# A nanobody against the ribonuclease VapC

One leucine in the target, early in its chain, offers both its side chain and its backbone to a visiting nanobody loop. The target is the ribonuclease VapC from Chloroflexota, possibly just one domain of it.

Target sequence: MYVDTSIIVRYLTADDPARLPAASAVIETEEPRAVSIISILEAAHVLRSAYGHDRPNVAAALIALVERRNILVPEFLKEHVLRWLDAWRDGAADSIGDALIAASMSAHAADAIVTFDRGFPKGEWAVLTGPLA

Starting nanobody: QVQLVESGGGLVQAGGSLRLSCAASGATSDLRGMTWFRQAPGKEREFVAAVYYDGDSITYLPSVKGRFTISRDNAKNTVYLQMSSLKPEDTAVYYCGGIPRDGGFLSRSKYYWGQGTQVTVSS

This is the structural model for those sequences.
Amino acid sequence: MYVDTSIIVRYLTADDPARLPAASAVIETEEPRAVSIISILEAAHVLRSAYGHDRPNVAAALIALVERRNILVPEFLKEHVLRWLDAWRDGAADSIGDALIAASMSAHAADAIVTFDRGFPKGEWAVLTGPLA
Amino acid sequence: QVQLVESGGGLVQAGGSLRLSCAASGATSDLRGMTWFRQAPGKEREFVAAVYYDGDSITYLPSVKGRFTISRDNAKNTVYLQMSSLKPEDTAVYYCGGIPRDGGFLSRSKYYWGQGTQVTVSS
Repeated sequence: MYVDTSIIVRYLTADDPARLPAASAVIETEEPRAVSIISILEAAHVLRSAYGHDRPNVAAALIALVERRNILVPEFLKEHVLRWLDAWRDGAADSIGDALIAASMSAHAADAIVTFDRGFPKGEWAVLTGPLA
Repeated sequence: QVQLVESGGGLVQAGGSLRLSCAASGATSDLRGMTWFRQAPGKEREFVAAVYYDGDSITYLPSVKGRFTISRDNAKNTVYLQMSSLKPEDTAVYYCGGIPRDGGFLSRSKYYWGQGTQVTVSS
């Protein structure tokens, strides 16, 4: 199961008390969770520019996340990146970050993503809007 | 409420070792993890190490990795920082920080903080 930027940001900042329990349940588990390098890049950008955290603190937070035993960071395949860049160009994915997450999911035949983003790109996967009990 | 008390600081020569302790008391079930931070004179408080209680995930500041070890004794609600190969640049007040269940790594204002313990490494 992939975890996207919205889950990571809620978990690290705790800025949304209503969503924090769900984000924590997704991350704080023994079950494997995949985090795309694109989600790491996007989270770093958001935490720096939207939340105003400085680089040492953002780096420490992302390192602490990625060092968790259950967190995996998979690699990209070129053909999937090209497919989803084209999807982004055509408007099928609203953000470049989401398009590149979708490319990683396609490259690894992922069957689900957990996100608070109801507009996450549609593919061969389920879009789960927050973990349910 | 959670109270945190650090101990084990002191003066040590470069290359020496110290073991810091952080004892937690009170509503310790409200903690999801324990951290060590340090603050040198004129500098901001800097992350050193963390342990998360859900699976004992452990993280270190890169410059202390291999020299410092964080460990946890669940029966005593105590977290330790074993510091080895100490350098003068490790001189700081070391703070234990508890991450509450309603906070995140970046929510430093929500942490439970100890009073700090001074570590001084002479050259």

All structures here are computed, and each mutation's effect is read from predictions rather than measured. Numbering runs sequentially along each chain, not by an antibody scheme.

That leucine is the target's Leu12, and it forms backbone hydrogen bonds with Phe105 and Leu106 in the binder's CDR3. Elsewhere, CDR1 reaches the target's Glu28, and CDR2 lies against its Arg68. Each design mutates the parent sequence, the best nanobody so far.

## F105Y

F105Y, in CDR3, is strongly disfavored by the calculation. The parent's phenylalanine rests on the target's helical Ala60, Ala61 and Ala64, while the tyrosine design cannot be placed confidently. A hydroxyl may be hard to accommodate on this nonpolar patch.

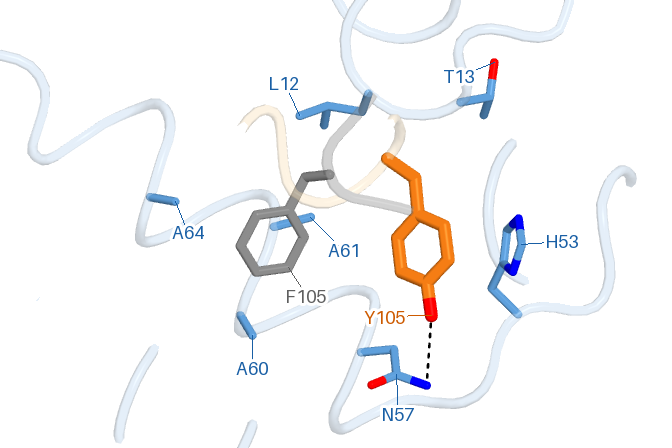
F105Y near the target's Leu12, Ala60, Ala61 and Ala64, with the old side chain gray, the new one orange and target residues blue. These views use one predicted model apiece and draw its polar contacts as dashes; the description keeps to bonds found in a majority of the models.

## S107T

S107T, also in CDR3, underperforms badly in silico. The serine hydrogen-bonds to the backbone of the target's Thr13. Threonine keeps a hydroxyl but yields no reliable pose, perhaps because its extra methyl crowds the loop.

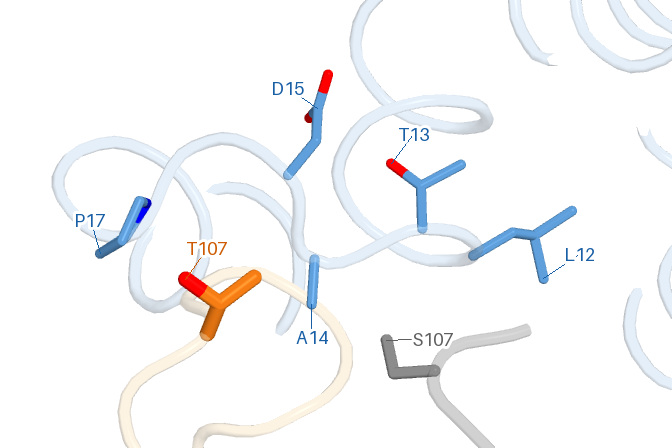
S107T laid onto the parent's pose, near the target's Thr13 and Ala14.

## Y52R

Y52R, in CDR2, is expected to be a much weaker binder. The tyrosine only grazes the target's Tyr11 and Arg68, and with arginine the binding mode becomes uncertain. Positive charge near Arg68 is a plausible cause.

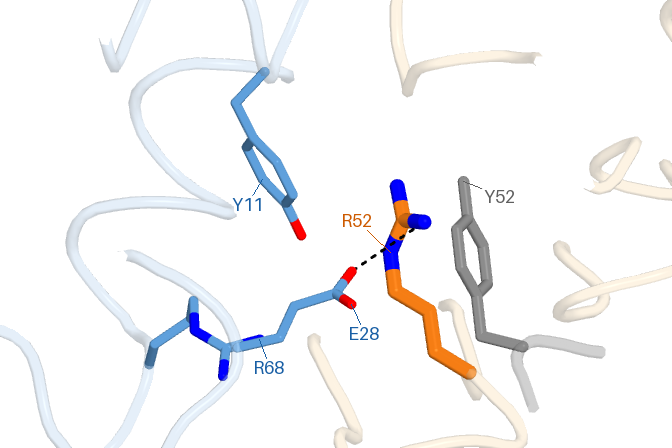
Y52R with the target's Tyr11, Glu28 and Arg68.

## G55D

G55D, in CDR2, is predicted to be beneficial. Glycine merely brushes the target's Arg69, whereas aspartate forms a salt bridge with Arg68. Acidic side chains appear to suit this basic loop. G55D joins the parent sequence.

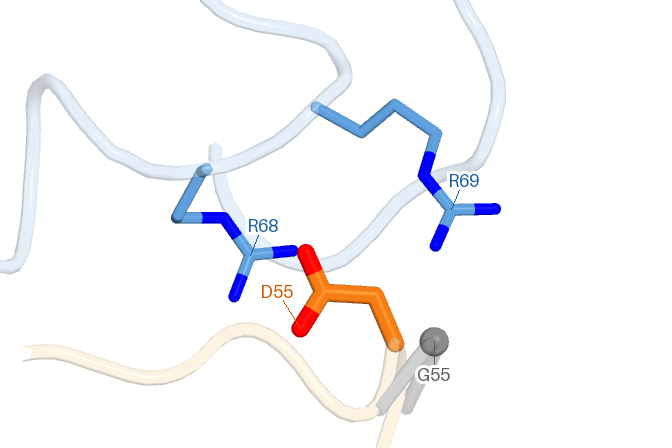
G55D beside the target's Arg68 and Arg69.

## S109G

S109G, in CDR3, is predicted to be neutral. Neither residue makes lasting contact with the target, so there seems little to gain or lose. The serine stays.

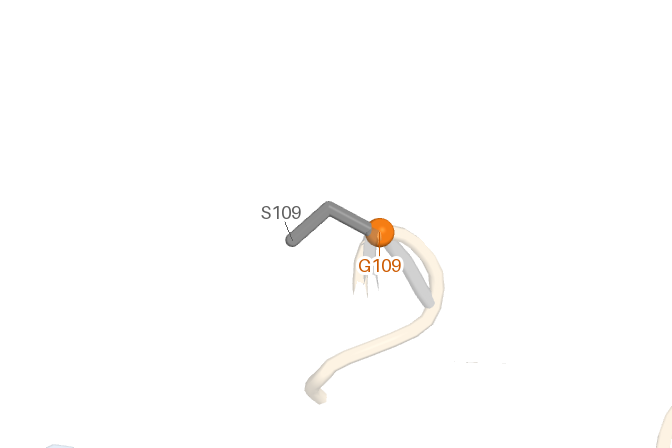
S109G with the old binder laid onto the new pose and no target residue close enough to draw.

## F105M

F105M is disfavored by the calculation. Methionine preserves the backbone bond to the target's Leu12 and covers the same alanines, so the contacts alone don't explain the drop. A flat, rigid ring may fit better than a flexible chain.

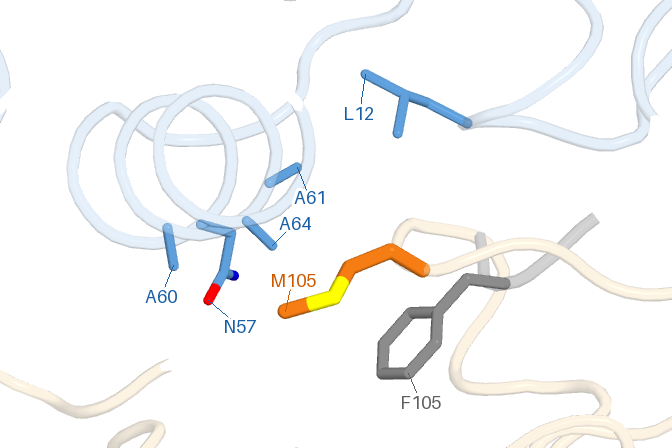
F105M with the target's Leu12, Ala60, Ala61 and Ala64.

## Y52F

Y52F outperforms the parent in silico. Tyrosine only skims the target's Tyr11, Ala64 and Arg68, but phenylalanine settles against Ala64. The binder's Asp55 also gains a hydrogen bond to the backbone of the target's Arg69. Together with the arginine result, this suggests that position 52 prefers a nonpolar ring. The parent now carries Y52F + G55D.

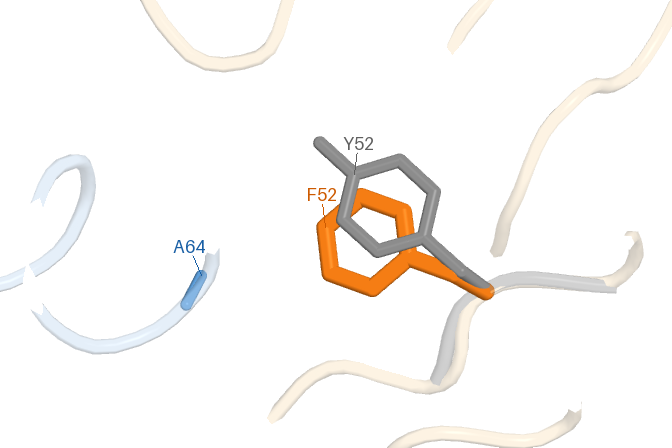
Y52F beside the target's Ala64, with the old binder laid onto the new pose.

## F105V

With F105V, the nanobody is expected to be a far weaker binder. Valine keeps the backbone bond and touches the target's Leu12 and Ala61, but loses Ala60 and Ala64. Across the substitutions tried here, the patch seems to want a broad, rigid, wholly nonpolar side chain.

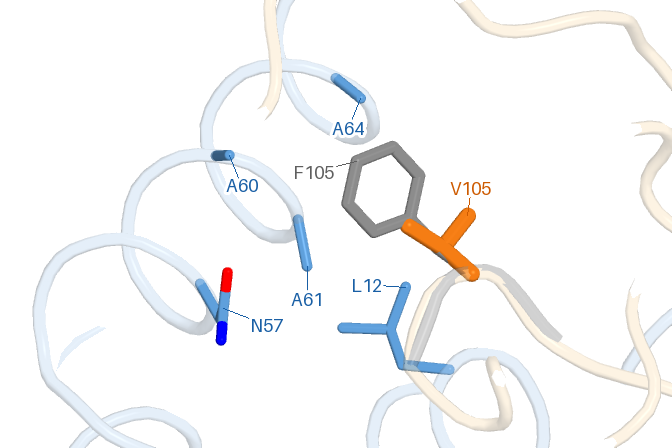
F105V with the target's Leu12, Ala60, Ala61 and Ala64.

## D56G

The calculation is indifferent to D56G, in CDR2. The aspartate has only a glancing contact with the target's Arg69, and glycine has no steady one. Simply being near a basic loop apparently does not make an acid useful. The parent is unchanged.

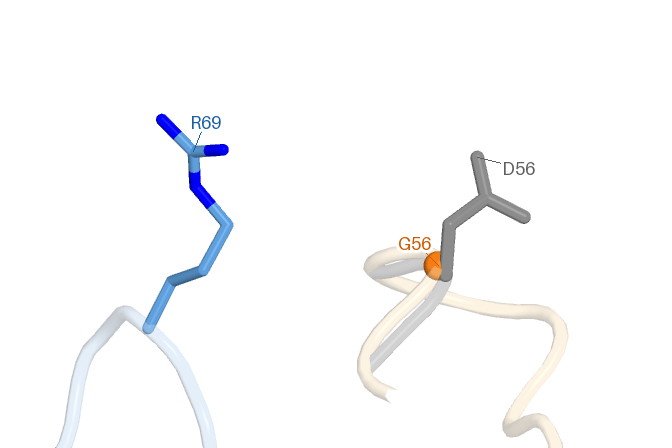
D56G near the target's Arg69.

## D102P

D102P, in CDR3, is predicted to be highly deleterious. The aspartate lies at the interface's edge, lightly touching the target's Ala14 and Leu20, yet proline leaves the complex without a dependable pose. Its restricted backbone may distort the loop leading to the binder's Phe105.

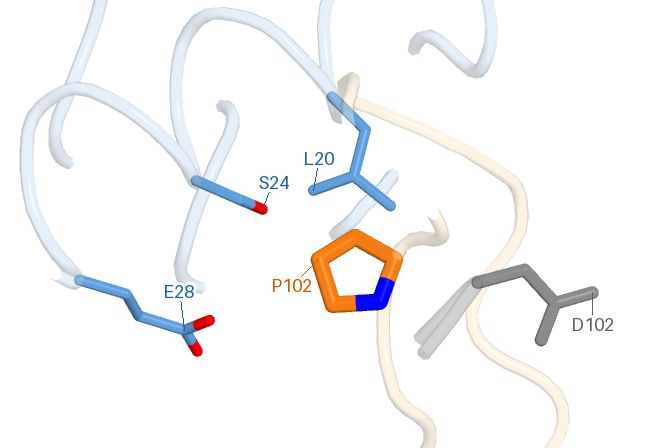
D102P laid onto the parent's pose, near the target's Leu20, Ser24 and Glu28.

## L106Y

L106Y, in CDR3, underperforms by a wide margin in silico. Besides its backbone bond, the leucine nestles among the target's Leu12, Leu47, His53, Asn57 and Ala61. The tyrosine design finds no convincing placement, probably because its ring is too large for this pocket.

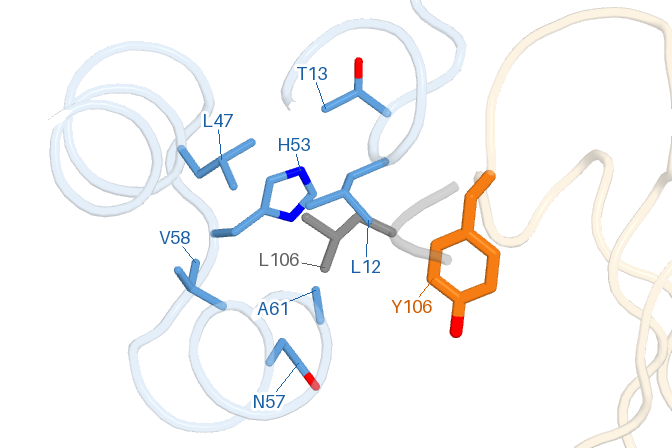
L106Y laid onto the parent's pose, among the target's Leu12, Leu47, His53, Asn57 and Ala61.

## D102N

D102N performs about like the parent in silico. Asparagine keeps the same faint contacts with the target's Ala14 and Leu20, so the negative charge looks dispensable when shape and polarity are preserved. The parent keeps its aspartate.

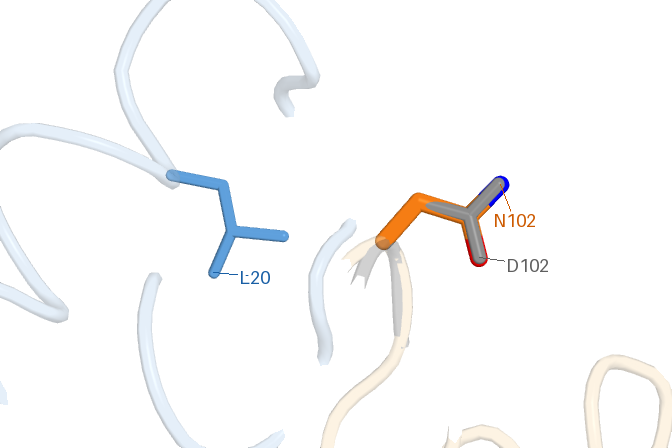
D102N near the target's Leu20.

## S57A

S57A, in CDR2, is expected to be a weaker binder. Serine sits loosely by the target's Glu67, Arg68 and Arg69, while alanine packs against Arg68. That closer contact doesn't account for the loss, though a hydroxyl may better suit such charged surroundings.

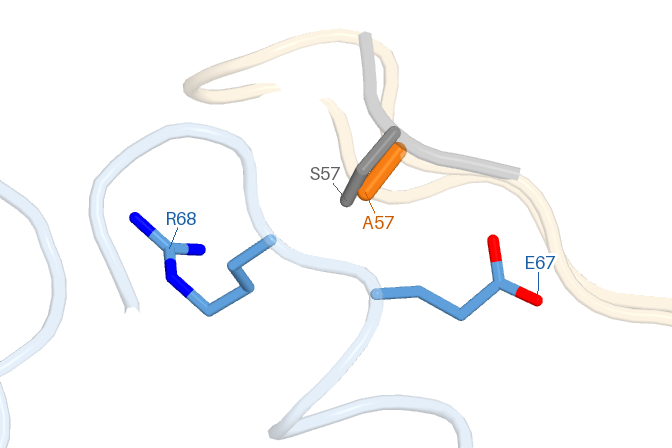
S57A beside the target's Glu67 and Arg68.

## R32M

The calculation strongly disfavors R32M, in CDR1. Arginine forms a salt bridge with the target's Glu28 and a hydrogen bond to its Ser24. Methionine is long but uncharged, and no trustworthy pose emerges, which suggests that the charge matters.

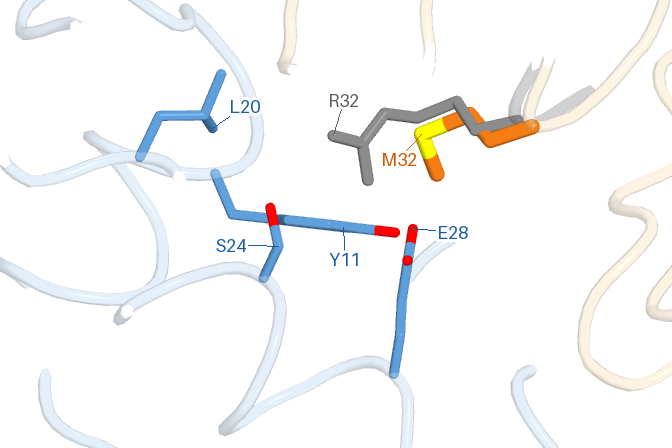
R32M laid onto the parent's pose, near the target's Ser24 and Glu28.

## R32K

R32K is favored by the calculation. Lysine keeps the salt bridge with the target's Glu28 and gives up the bond to Ser24. Elsewhere, the binder's Thr59 gains packing on the target's Ile63, and the binder's Pro62 leaves the target's Arg89. Positive charge seems to be the requirement, and lysine may allow a slightly different seating. The parent becomes R32K + Y52F + G55D.

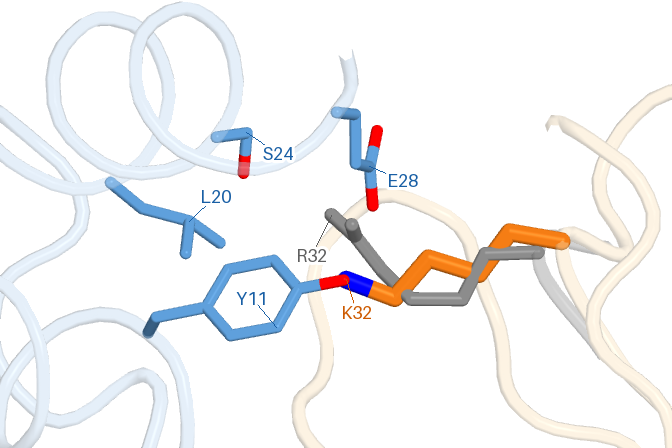
R32K near the target's Ser24 and Glu28.

## D102V

D102V is predicted to be severely deleterious. Valine loses aspartate's light touch on the target's Ala14 and Leu20, which hardly explains so large an effect. Since asparagine is tolerated and proline is not, this position may need an aspartate-like polar side chain to shape CDR3.

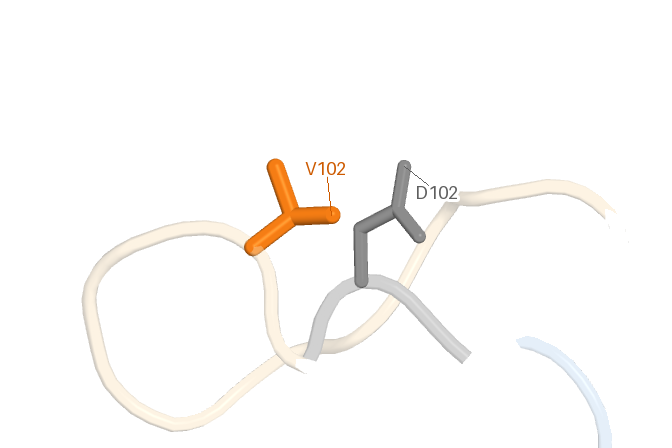
D102V with the old binder laid onto the new pose and no target residue close enough to draw.

## R101G

R101G, in CDR3, falls far below the parent in silico. Arginine makes only marginal contact with the target's Leu20, yet the glycine design has no well-defined pose. The contacts offer little explanation, but glycine may leave the loop too flexible.

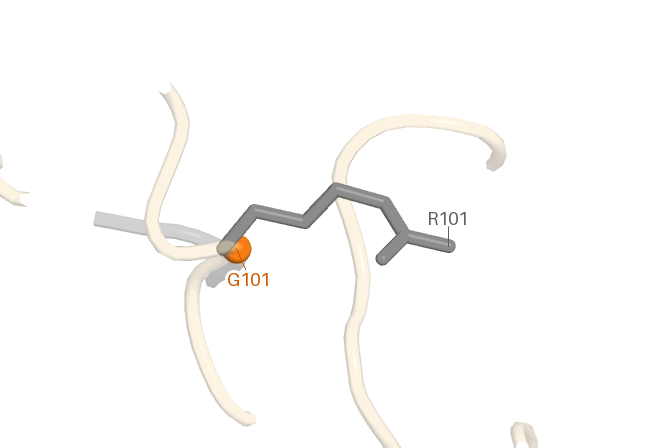
R101G laid onto the parent's pose, with no target residue close enough to draw.

## What this target wants

The best design is R32K + Y52F + G55D. It has a confidently predicted interface and is expected to be a much stronger binder than the starting nanobody.

Final sequence: QVQLVESGGGLVQAGGSLRLSCAASGATSDLKGMTWFRQAPGKEREFVAAVFYDDDSITYLPSVKGRFTISRDNAKNTVYLQMSSLKPEDTAVYYCGGIPRDGGFLSRSKYYWGQGTQVTVSS

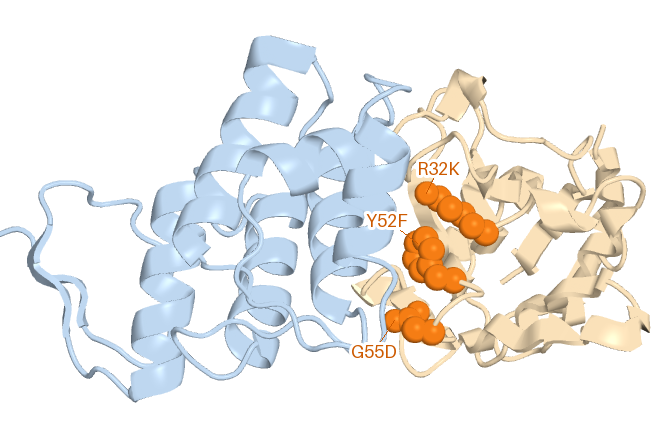
The final complex, with the target pale blue, the binder pale orange and the side chains that differ from the start as orange spheres.

The predictions favor a closely fitted CDR3, bonded backbone to backbone with the target's Leu12. They prefer phenylalanine at binder position 105 for the alanine patch, leucine at 106 for the adjoining pocket, and serine at 107. Arginine at 101 and aspartate or asparagine at 102 also seem important, despite their scant contact.

Around that core, they favor a positive charge at binder position 32, lysine above arginine, facing the target's Glu28. In CDR2, they favor phenylalanine at 52 against the target's Ala64, aspartate at 55 for its Arg68, and serine at 57. Binder positions 56 and 109 tolerate glycine.

The calculations argue against tyrosine at 105 or 106, methionine or valine at 105, threonine at 107, arginine at 52, and losing the charge at 32. They also warn against glycine at 101 and proline or valine at 102, where a residue that hardly meets the target may still hold the binding loop in shape.